Supplementary Note: Stepwise mutation of a nanobody against a putative quinol monooxygenase from Nocardia

The target is a putative quinol monooxygenase from Nocardia, which may be one domain of a longer protein. The binder is a nanobody of 121 residues. Numbering runs sequentially along each chain.

Target sequence: MSGIHHGPGSIHCLQAPHPVFGSRRDGIGEDRTFDEGVSVPYAVIARYRVAPEDTAVVRAALEKMRTHTLREPGNLLYILHTDPADPAIFTIYEQYADESGFEAHKNTPHFAEHILGTIFPRLTERVVSFGSVLD

Starting nanobody sequence: QVQLVESGGGSVQAGGSLRLSCAASGVTSSIDLMGWFRQAPGKQREFVAAIRVGSGNTYYADSVKGRFTITRDNAKNTMYLQMDSLKPEDTAVYYCNAATDSPYPTNNNYWGQGTQVTVSS

Every complex described here is a model, and every effect on binding is predicted from such models, not measured. Whether any of these nanobodies really binds is unknown.

The starting design sits across target helices and an edge formed by strand residues R126 to F130. From CDR1, binder D32 forms a salt bridge with target K106, though it also lies near the like-charged E103, and binder L33 rests against target L116. From CDR2, binder R52 hydrogen-bonds to target N107 and to the backbone of K106, and Y59 reaches N107, A112 and L116. Framework residues F37, Q44, R45 and F47 cover the target's L116, G117, F120, P121 and R122. CDR3 lies along the strand edge, where binder N108 makes most of the hydrogen bonds and D101 pairs with target K106. Each step below makes two mutations in the current lead, which changes only when a variant is predicted to improve on it.

1. Step 1 combines D to G at position 101 with N to I at position 108, both in CDR3. D101 forms a salt bridge with target K106 and lies against F130. N108 hydrogen-bonds to target R126 through its backbone and to the backbone of V128 through its side chain. I'd call this pair a loser for binding the target, with a large predicted loss, so the starting design stays the current lead. The model finds no dependable placement for the new residues. A likely reason is that glycine removes a charge and isoleucine a polar side chain.

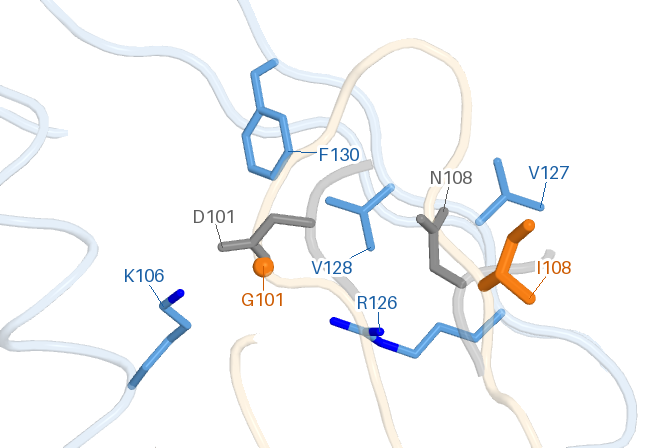
D101G and N108I laid onto the earlier design's pose, with the old side chains in gray, the new ones in orange and target residues K106, R126, V127, V128 and F130 in blue. Here and below, any dashes link polar atoms that lie close in one sampled model; only those that persist from model to model count as bonds in the text.

2. Step 2 changes S to D at position 55 and N to E at position 57, both in CDR2. Each original residue only grazes target N107. When S55D and N57E are modeled together, the complex with the target is strongly destabilized, and the current lead is kept. No reliable contacts emerge for either acidic residue. The slight original contacts do not explain so large a loss.

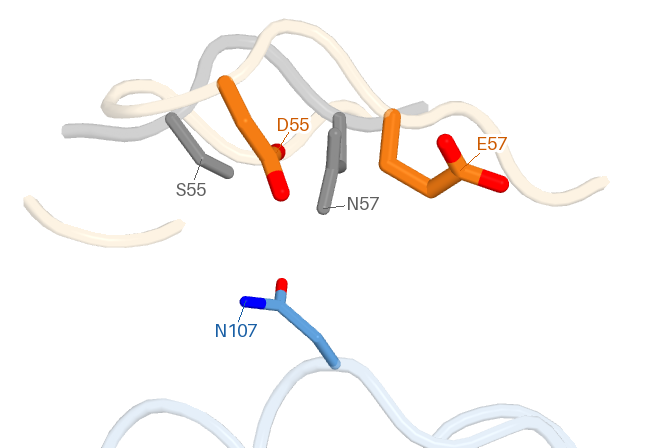
S55D and N57E near target residue N107.

3. Step 3 pairs N to R at position 57 in CDR2 with N to K at position 109 in CDR3. N57 skims target N107, while N109 rests on target R126. The N57R and N109K change seems to hurt, and the predicted setback is large; the lead is unchanged. The new side chains have no trustworthy position in the model. Placing a positive lysine near the positive R126 may contribute, through repulsion.

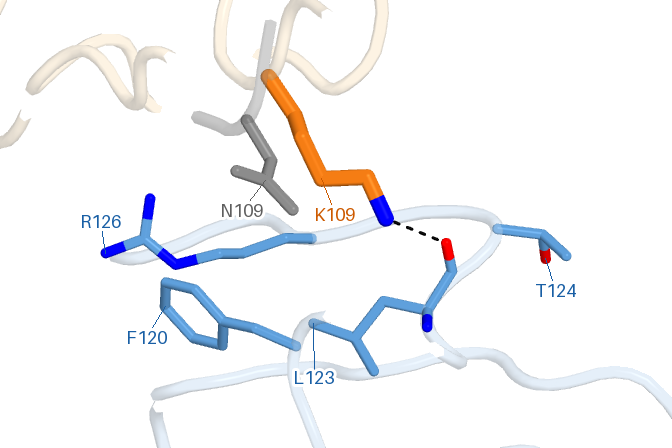
N109K near target residues F120, L123, T124 and R126.

4. Step 4 makes D to F at position 32 in CDR1 and A to T at position 99 in CDR3. D32 holds the salt bridge with target K106, and the small A99 sits against target F120. The sequence containing D32F and A99T is predicted to bind the target much more loosely, so neither mutation is carried forward. The modeled interface is too uncertain to assign new contacts. Phenylalanine has no charge with which to answer K106, which probably matters.

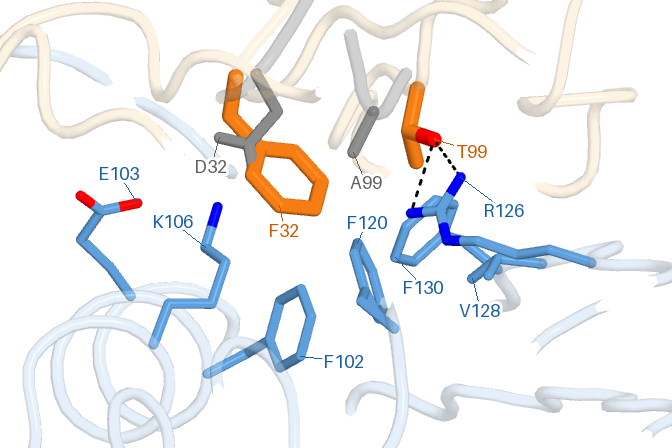
D32F and A99T near target residues F102, E103, K106, F120, R126, V128 and F130.

5. Step 5 returns to position 32 with D to Y, alongside N to D at position 109. The original residues are the partner of target K106 and the neighbor of target R126. The predicted grip of the D32Y, N109D variant on the target loosens greatly, and the current lead stands. Again the model gives no firm contacts. An aspartate at 109 could in principle suit R126, but tyrosine at 32 gives up the negative charge facing K106, a plausible cause of the loss.

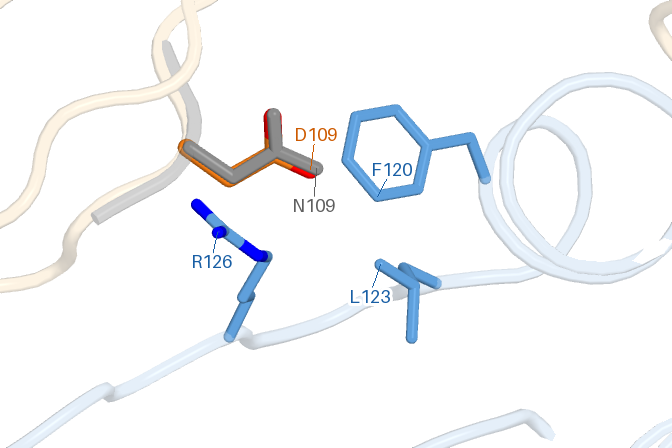
N109D laid onto the earlier design's pose, near target residues F120, L123 and R126.

6. Step 6 changes N to Y at position 107 and N to E at position 109, both in CDR3. The side chain of binder N107 hydrogen-bonds to the backbone of target R126, and N109 lies against the same target residue. With N107Y and N109E installed, the binder is expected to prove far inferior, and the lead does not move. No settled arrangement of the new side chains appears. Tyrosine is much larger than asparagine and may crowd this part of the loop.

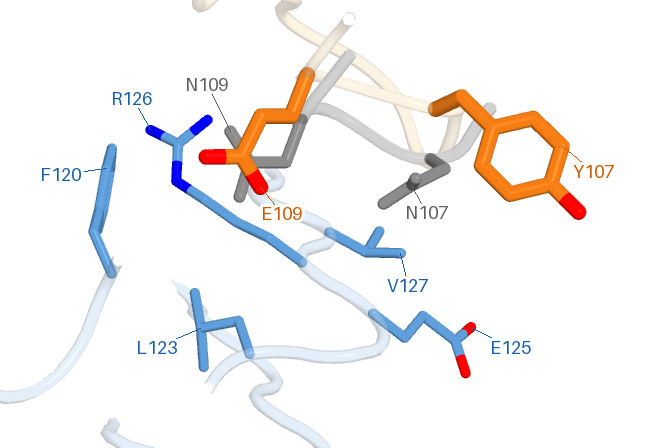
N107Y and N109E near target residues F120, L123, E125, R126 and V127.

7. Step 7 makes S to T at position 55 in CDR2 and P to V at position 103 in CDR3. Both positions are marginal: S55 just reaches target N107, and P103 just reaches target V128. I'd call S55T with P103V a predicted loser for binding the target, by a plain margin, not a large one. The lead is retained. T55 still brushes N107, but V103 has no lasting contact, and binder Q44 no longer rests on target R122. These small losses agree with the direction of the result without proving its cause.

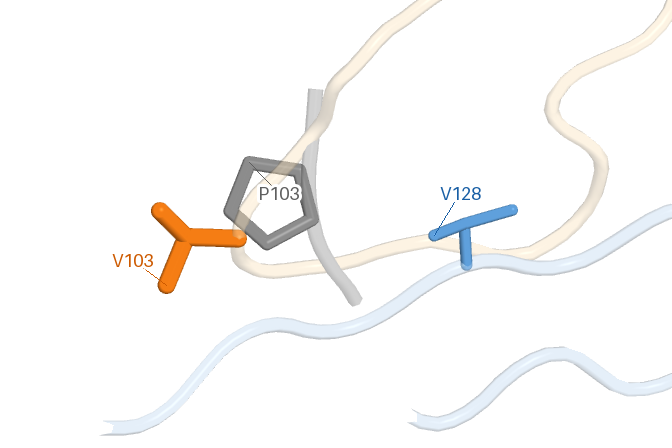
P103V near target residue V128.

8. Step 8 joins R to P at position 52 in CDR2 with D to S at position 101 in CDR3. R52 hydrogen-bonds to target N107 and to the backbone of K106, despite sharing K106's charge; D101 forms its salt bridge with K106. When R52P and D101S are modeled, the predicted complex with the target is severely destabilized, leaving the lead as it was. The new contacts cannot be read with confidence. Proline has no side-chain hydrogen bonds to offer, and serine has no charge, so both anchors are probably weakened.

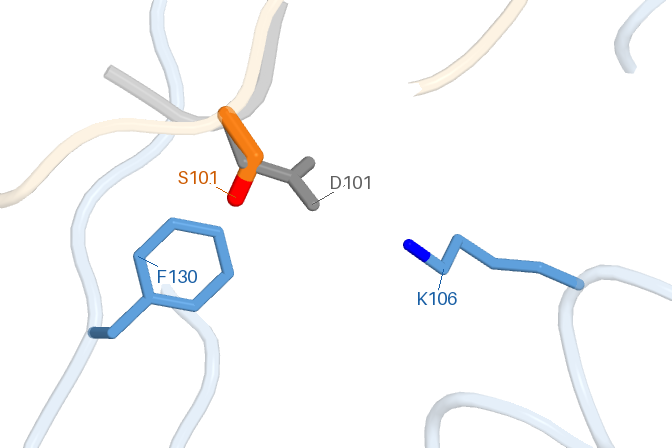
D101S laid onto the earlier design's pose, near target residues K106 and F130.

9. Step 9 changes R to S at position 52 and N to D at position 107. R52 is the CDR2 anchor on target K106 and N107, and binder N107 bonds to the backbone of target R126. The R52S and N107D change seems to hurt badly in the prediction, so both original residues remain. No dependable pose shows what replaces their contacts. Serine is polar but far shorter than arginine, and probably cannot reach as far.

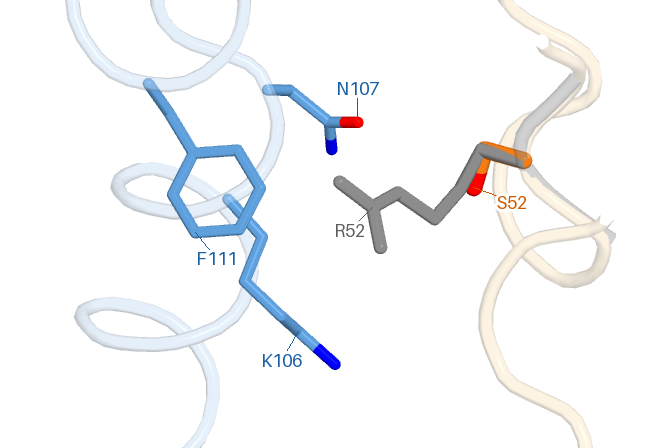
R52S laid onto the earlier design's pose, near target residues K106, N107 and F111.

10. Step 10 makes R to W at position 52 and T to K at position 106. The first removes the same arginine anchor; the second replaces a CDR3 threonine that only skims target V127. The sequence containing R52W and T106K is predicted to bind the target far more loosely, and the lead holds. The model does not place either new side chain reliably. Tryptophan is large but uncharged, and likely a poor stand-in for arginine's hydrogen bonding.

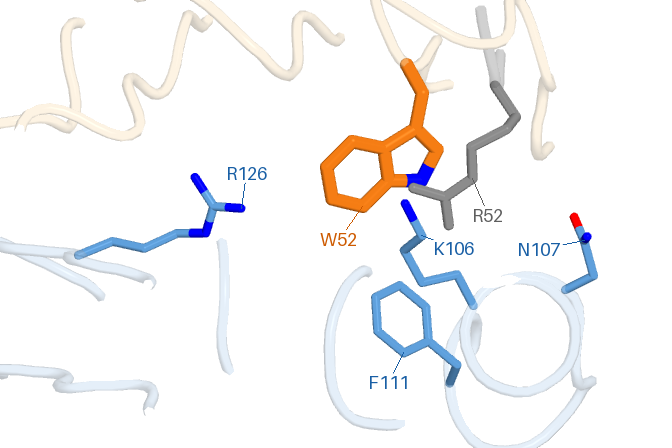
R52W near target residues K106, N107, F111 and R126.

11. Step 11 stays within CDR3, with Y to K at position 104 and T to S at position 106. Y104 has no steady contact with the target, and T106 grazes target V127. The predicted grip of the Y104K, T106S variant on the target tightens, a plain gain, and both mutations enter the current lead. K104 still makes no steady contact, while S106 lightly touches target E125 and V127. These contacts explain little of the improvement.

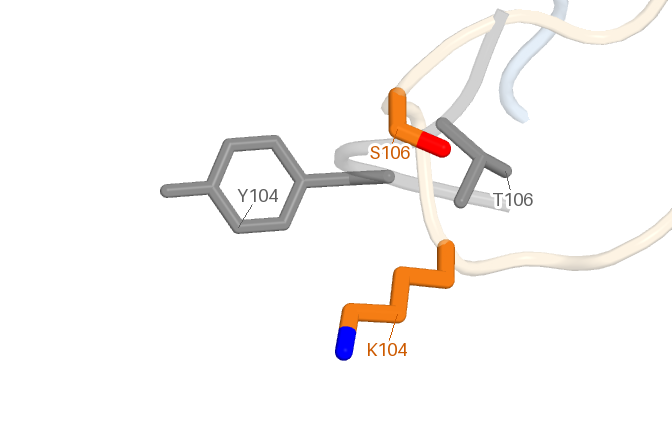
Y104K and T106S, with no target residue close enough to be drawn.

12. Step 12 applies D to Q at position 32 and N to W at position 109 to this new lead. D32 still pairs with target K106, and N109 still rests on R126. With D32Q and N109W installed, the binder is expected to prove far inferior, so the lead from step 11 remains. Its new contacts are unresolved. Glutamine is polar and close in size to aspartate but carries no charge, which points to the lost salt bridge as a likely factor.

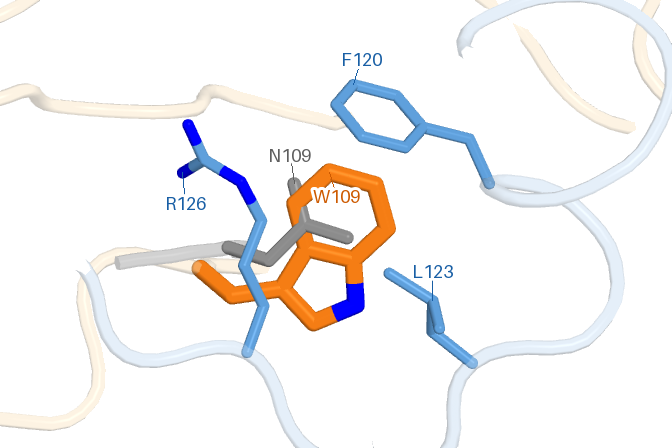
N109W near target residues F120, L123 and R126.

13. Step 13 changes S to A at position 30 in CDR1 and N to L at position 109 in CDR3. S30 has no steady contact with the target; N109 lies against target R126. I'd call S30A with N109L a predicted winner for binding the target, by a plain margin, and the pair joins the lead. A30 remains without steady contact. L109 keeps R126 and adds target F120 and L123, a nonpolar side chain meeting nonpolar neighbors, which probably helps.

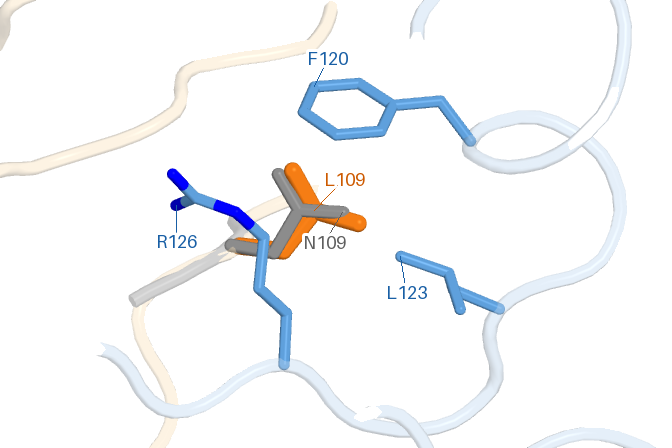
N109L near target residues F120, L123 and R126.

14. Step 14 makes D to W at position 32 and D to R at position 101. Both aspartates form salt bridges with target K106, and D101 also lies against F130. When D32W and D101R are modeled, the predicted complex with the target is strongly destabilized, and the lead from step 13 is kept. No trustworthy new contacts appear. Two negative charges near K106 are gone and a positive one is added, an unfavorable exchange on simple charge grounds.

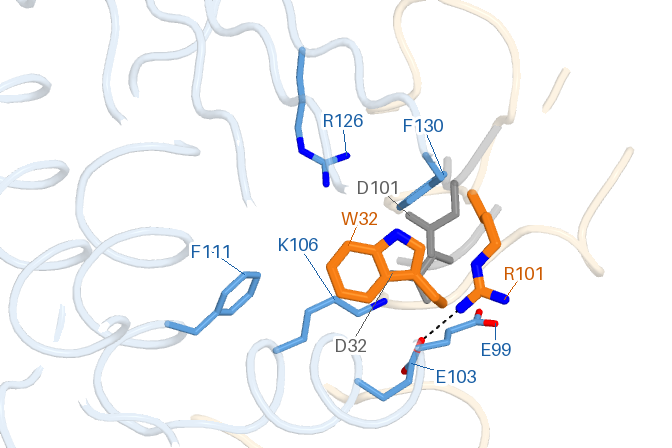
D32W and D101R near target residues E99, E103, K106, F111, R126 and F130.

15. Step 15 changes P to I at position 105 and N to H at position 108, in CDR3. P105 grazes target V127. N108 bonds to target R126 through its backbone and to the backbone of V128 through its side chain, and touches V127. The P105I and N108H change seems to help, with a plain predicted gain, and becomes part of the lead. I105 now grazes V128, while H108 bonds to R126 through its backbone and to R126's backbone through its side chain. Nearby, binder N107 shifts its hydrogen bonds from target R126 to V128 and leaves E125, and P103 gains contact with F130. Histidine stays polar, so it can keep hydrogen-bonding here.

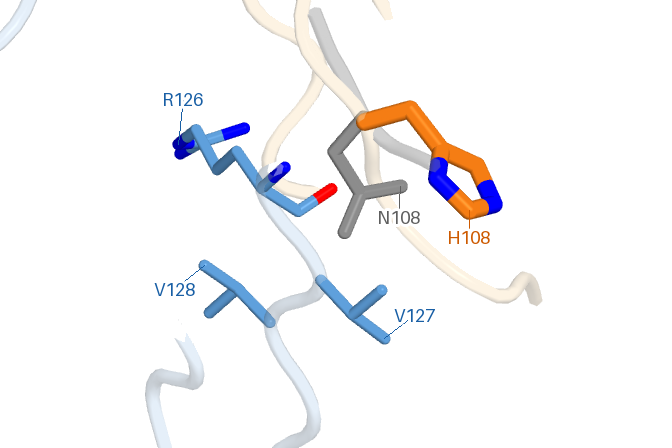
N108H near target residues R126, V127 and V128.

16. Step 16 makes P to F at position 103 and H to Q at position 108. In the lead, P103 rests on target F130 and H108 holds R126. The sequence containing P103F and H108Q is predicted to bind the target much more loosely, so the lead from step 15 stays. F103 moves to target S129, and binder R52 loses its hydrogen bond to target N107. Q108 bonds to R126 and V128 and touches V127, much as the original asparagine did. Those contacts look sound, so they do not explain the size of the loss.

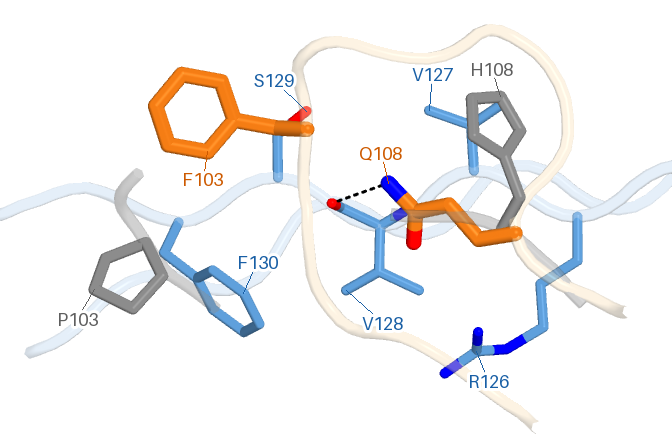
P103F and H108Q near target residues R126, V127, V128, S129 and F130.

17. Step 17 combines L to Y at position 33 with R to F at position 52. L33 rests on target L116, and R52 hydrogen-bonds to target N107 and the backbone of K106. The predicted grip of the L33Y, R52F variant on the target loosens greatly, and the lead is unchanged. Y33 touches L116 and F120, and F52 lies against K106 and F111. Binder S55, N57 and Y59 gain hydrogen bonds to target N107, but Y59 leaves L116, P103 leaves F130 and binder N107 loses its backbone pairing with V128. Phenylalanine's side chain cannot replace arginine's hydrogen bonds, a probable part of the cost.

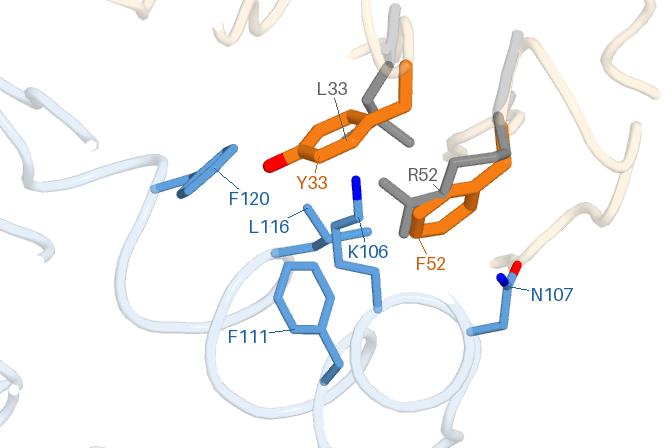
L33Y and R52F near target residues K106, N107, F111, L116 and F120.

18. Step 18 pairs L to V at position 33 with D to R at position 101. L33 covers target L116; D101 now forms salt bridges with both K106 and R126 and touches F130. With L33V and D101R installed, the binder is expected to prove far inferior, and neither mutation is kept. V33 only brushes target F120. R101 finds new salt bridges with target E99 and E103 and still touches F130, but it sits near the like-charged K106. P103's contact with F130 and binder N107's backbone pairing with V128 also disappear. The new salt bridges apparently do not make up for what is lost.

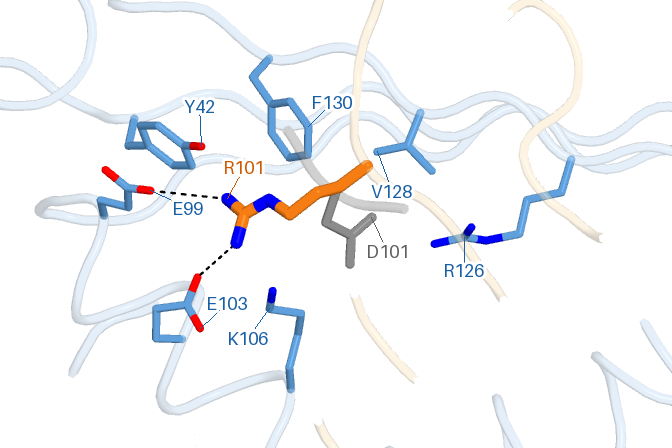
D101R near target residues Y42, E99, E103, K106, R126, V128 and F130.

The final lead is therefore the step 15 design, carrying S30A, Y104K, P105I, T106S, N108H and N109L. It is predicted to bind far better than the starting design, through a confidently modeled interface.

Final nanobody sequence: QVQLVESGGGSVQAGGSLRLSCAASGVTSAIDLMGWFRQAPGKQREFVAAIRVGSGNTYYADSVKGRFTITRDNAKNTMYLQMDSLKPEDTAVYYCNAATDSPKISNHLYWGQGTQVTVSS

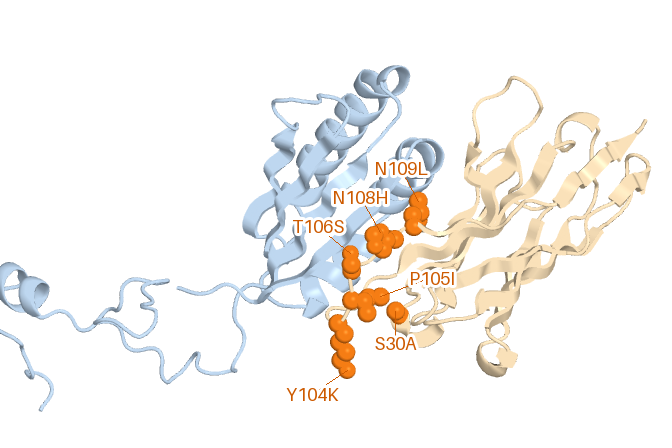
The whole final complex, with the target in pale blue, the binder in pale orange and the side chains that differ from the start as orange spheres.

What this target wants from a binder, as far as the predictions favor anything, is negative charge facing its K106 and R126. Aspartate at binder positions 32 and 101 supplies it, and every variant that replaces either one, whether with an aromatic, small, neutral or positive residue, is predicted to be far worse. Arginine at position 52 looks similarly important for hydrogen bonding to target N107 and the backbone of K106: proline, serine, tryptophan and phenylalanine all accompany large losses.

Along the strand edge, position 108 favors a polar side chain that can hydrogen-bond, with histidine in the best design; isoleucine and glutamine both appear in failing pairs, so polarity alone is not enough. Position 109 favors leucine, which meets target F120 and L123, over the lysine, aspartate, glutamate and tryptophan tried there. Leucine at 33 is best left alone on present evidence, as are asparagine at 57 and 107 and proline at 103.

Because every step changes two residues, none of these effects is isolated. The support is strongest at 32, 52 and 101, where losses recur with different partners. The gains that include S30A, Y104K, P105I and T106S cannot be assigned to those mutations individually. The framework contacts, and Y59 in CDR2, are never varied, so their importance is inferred only from their place in the modeled interface.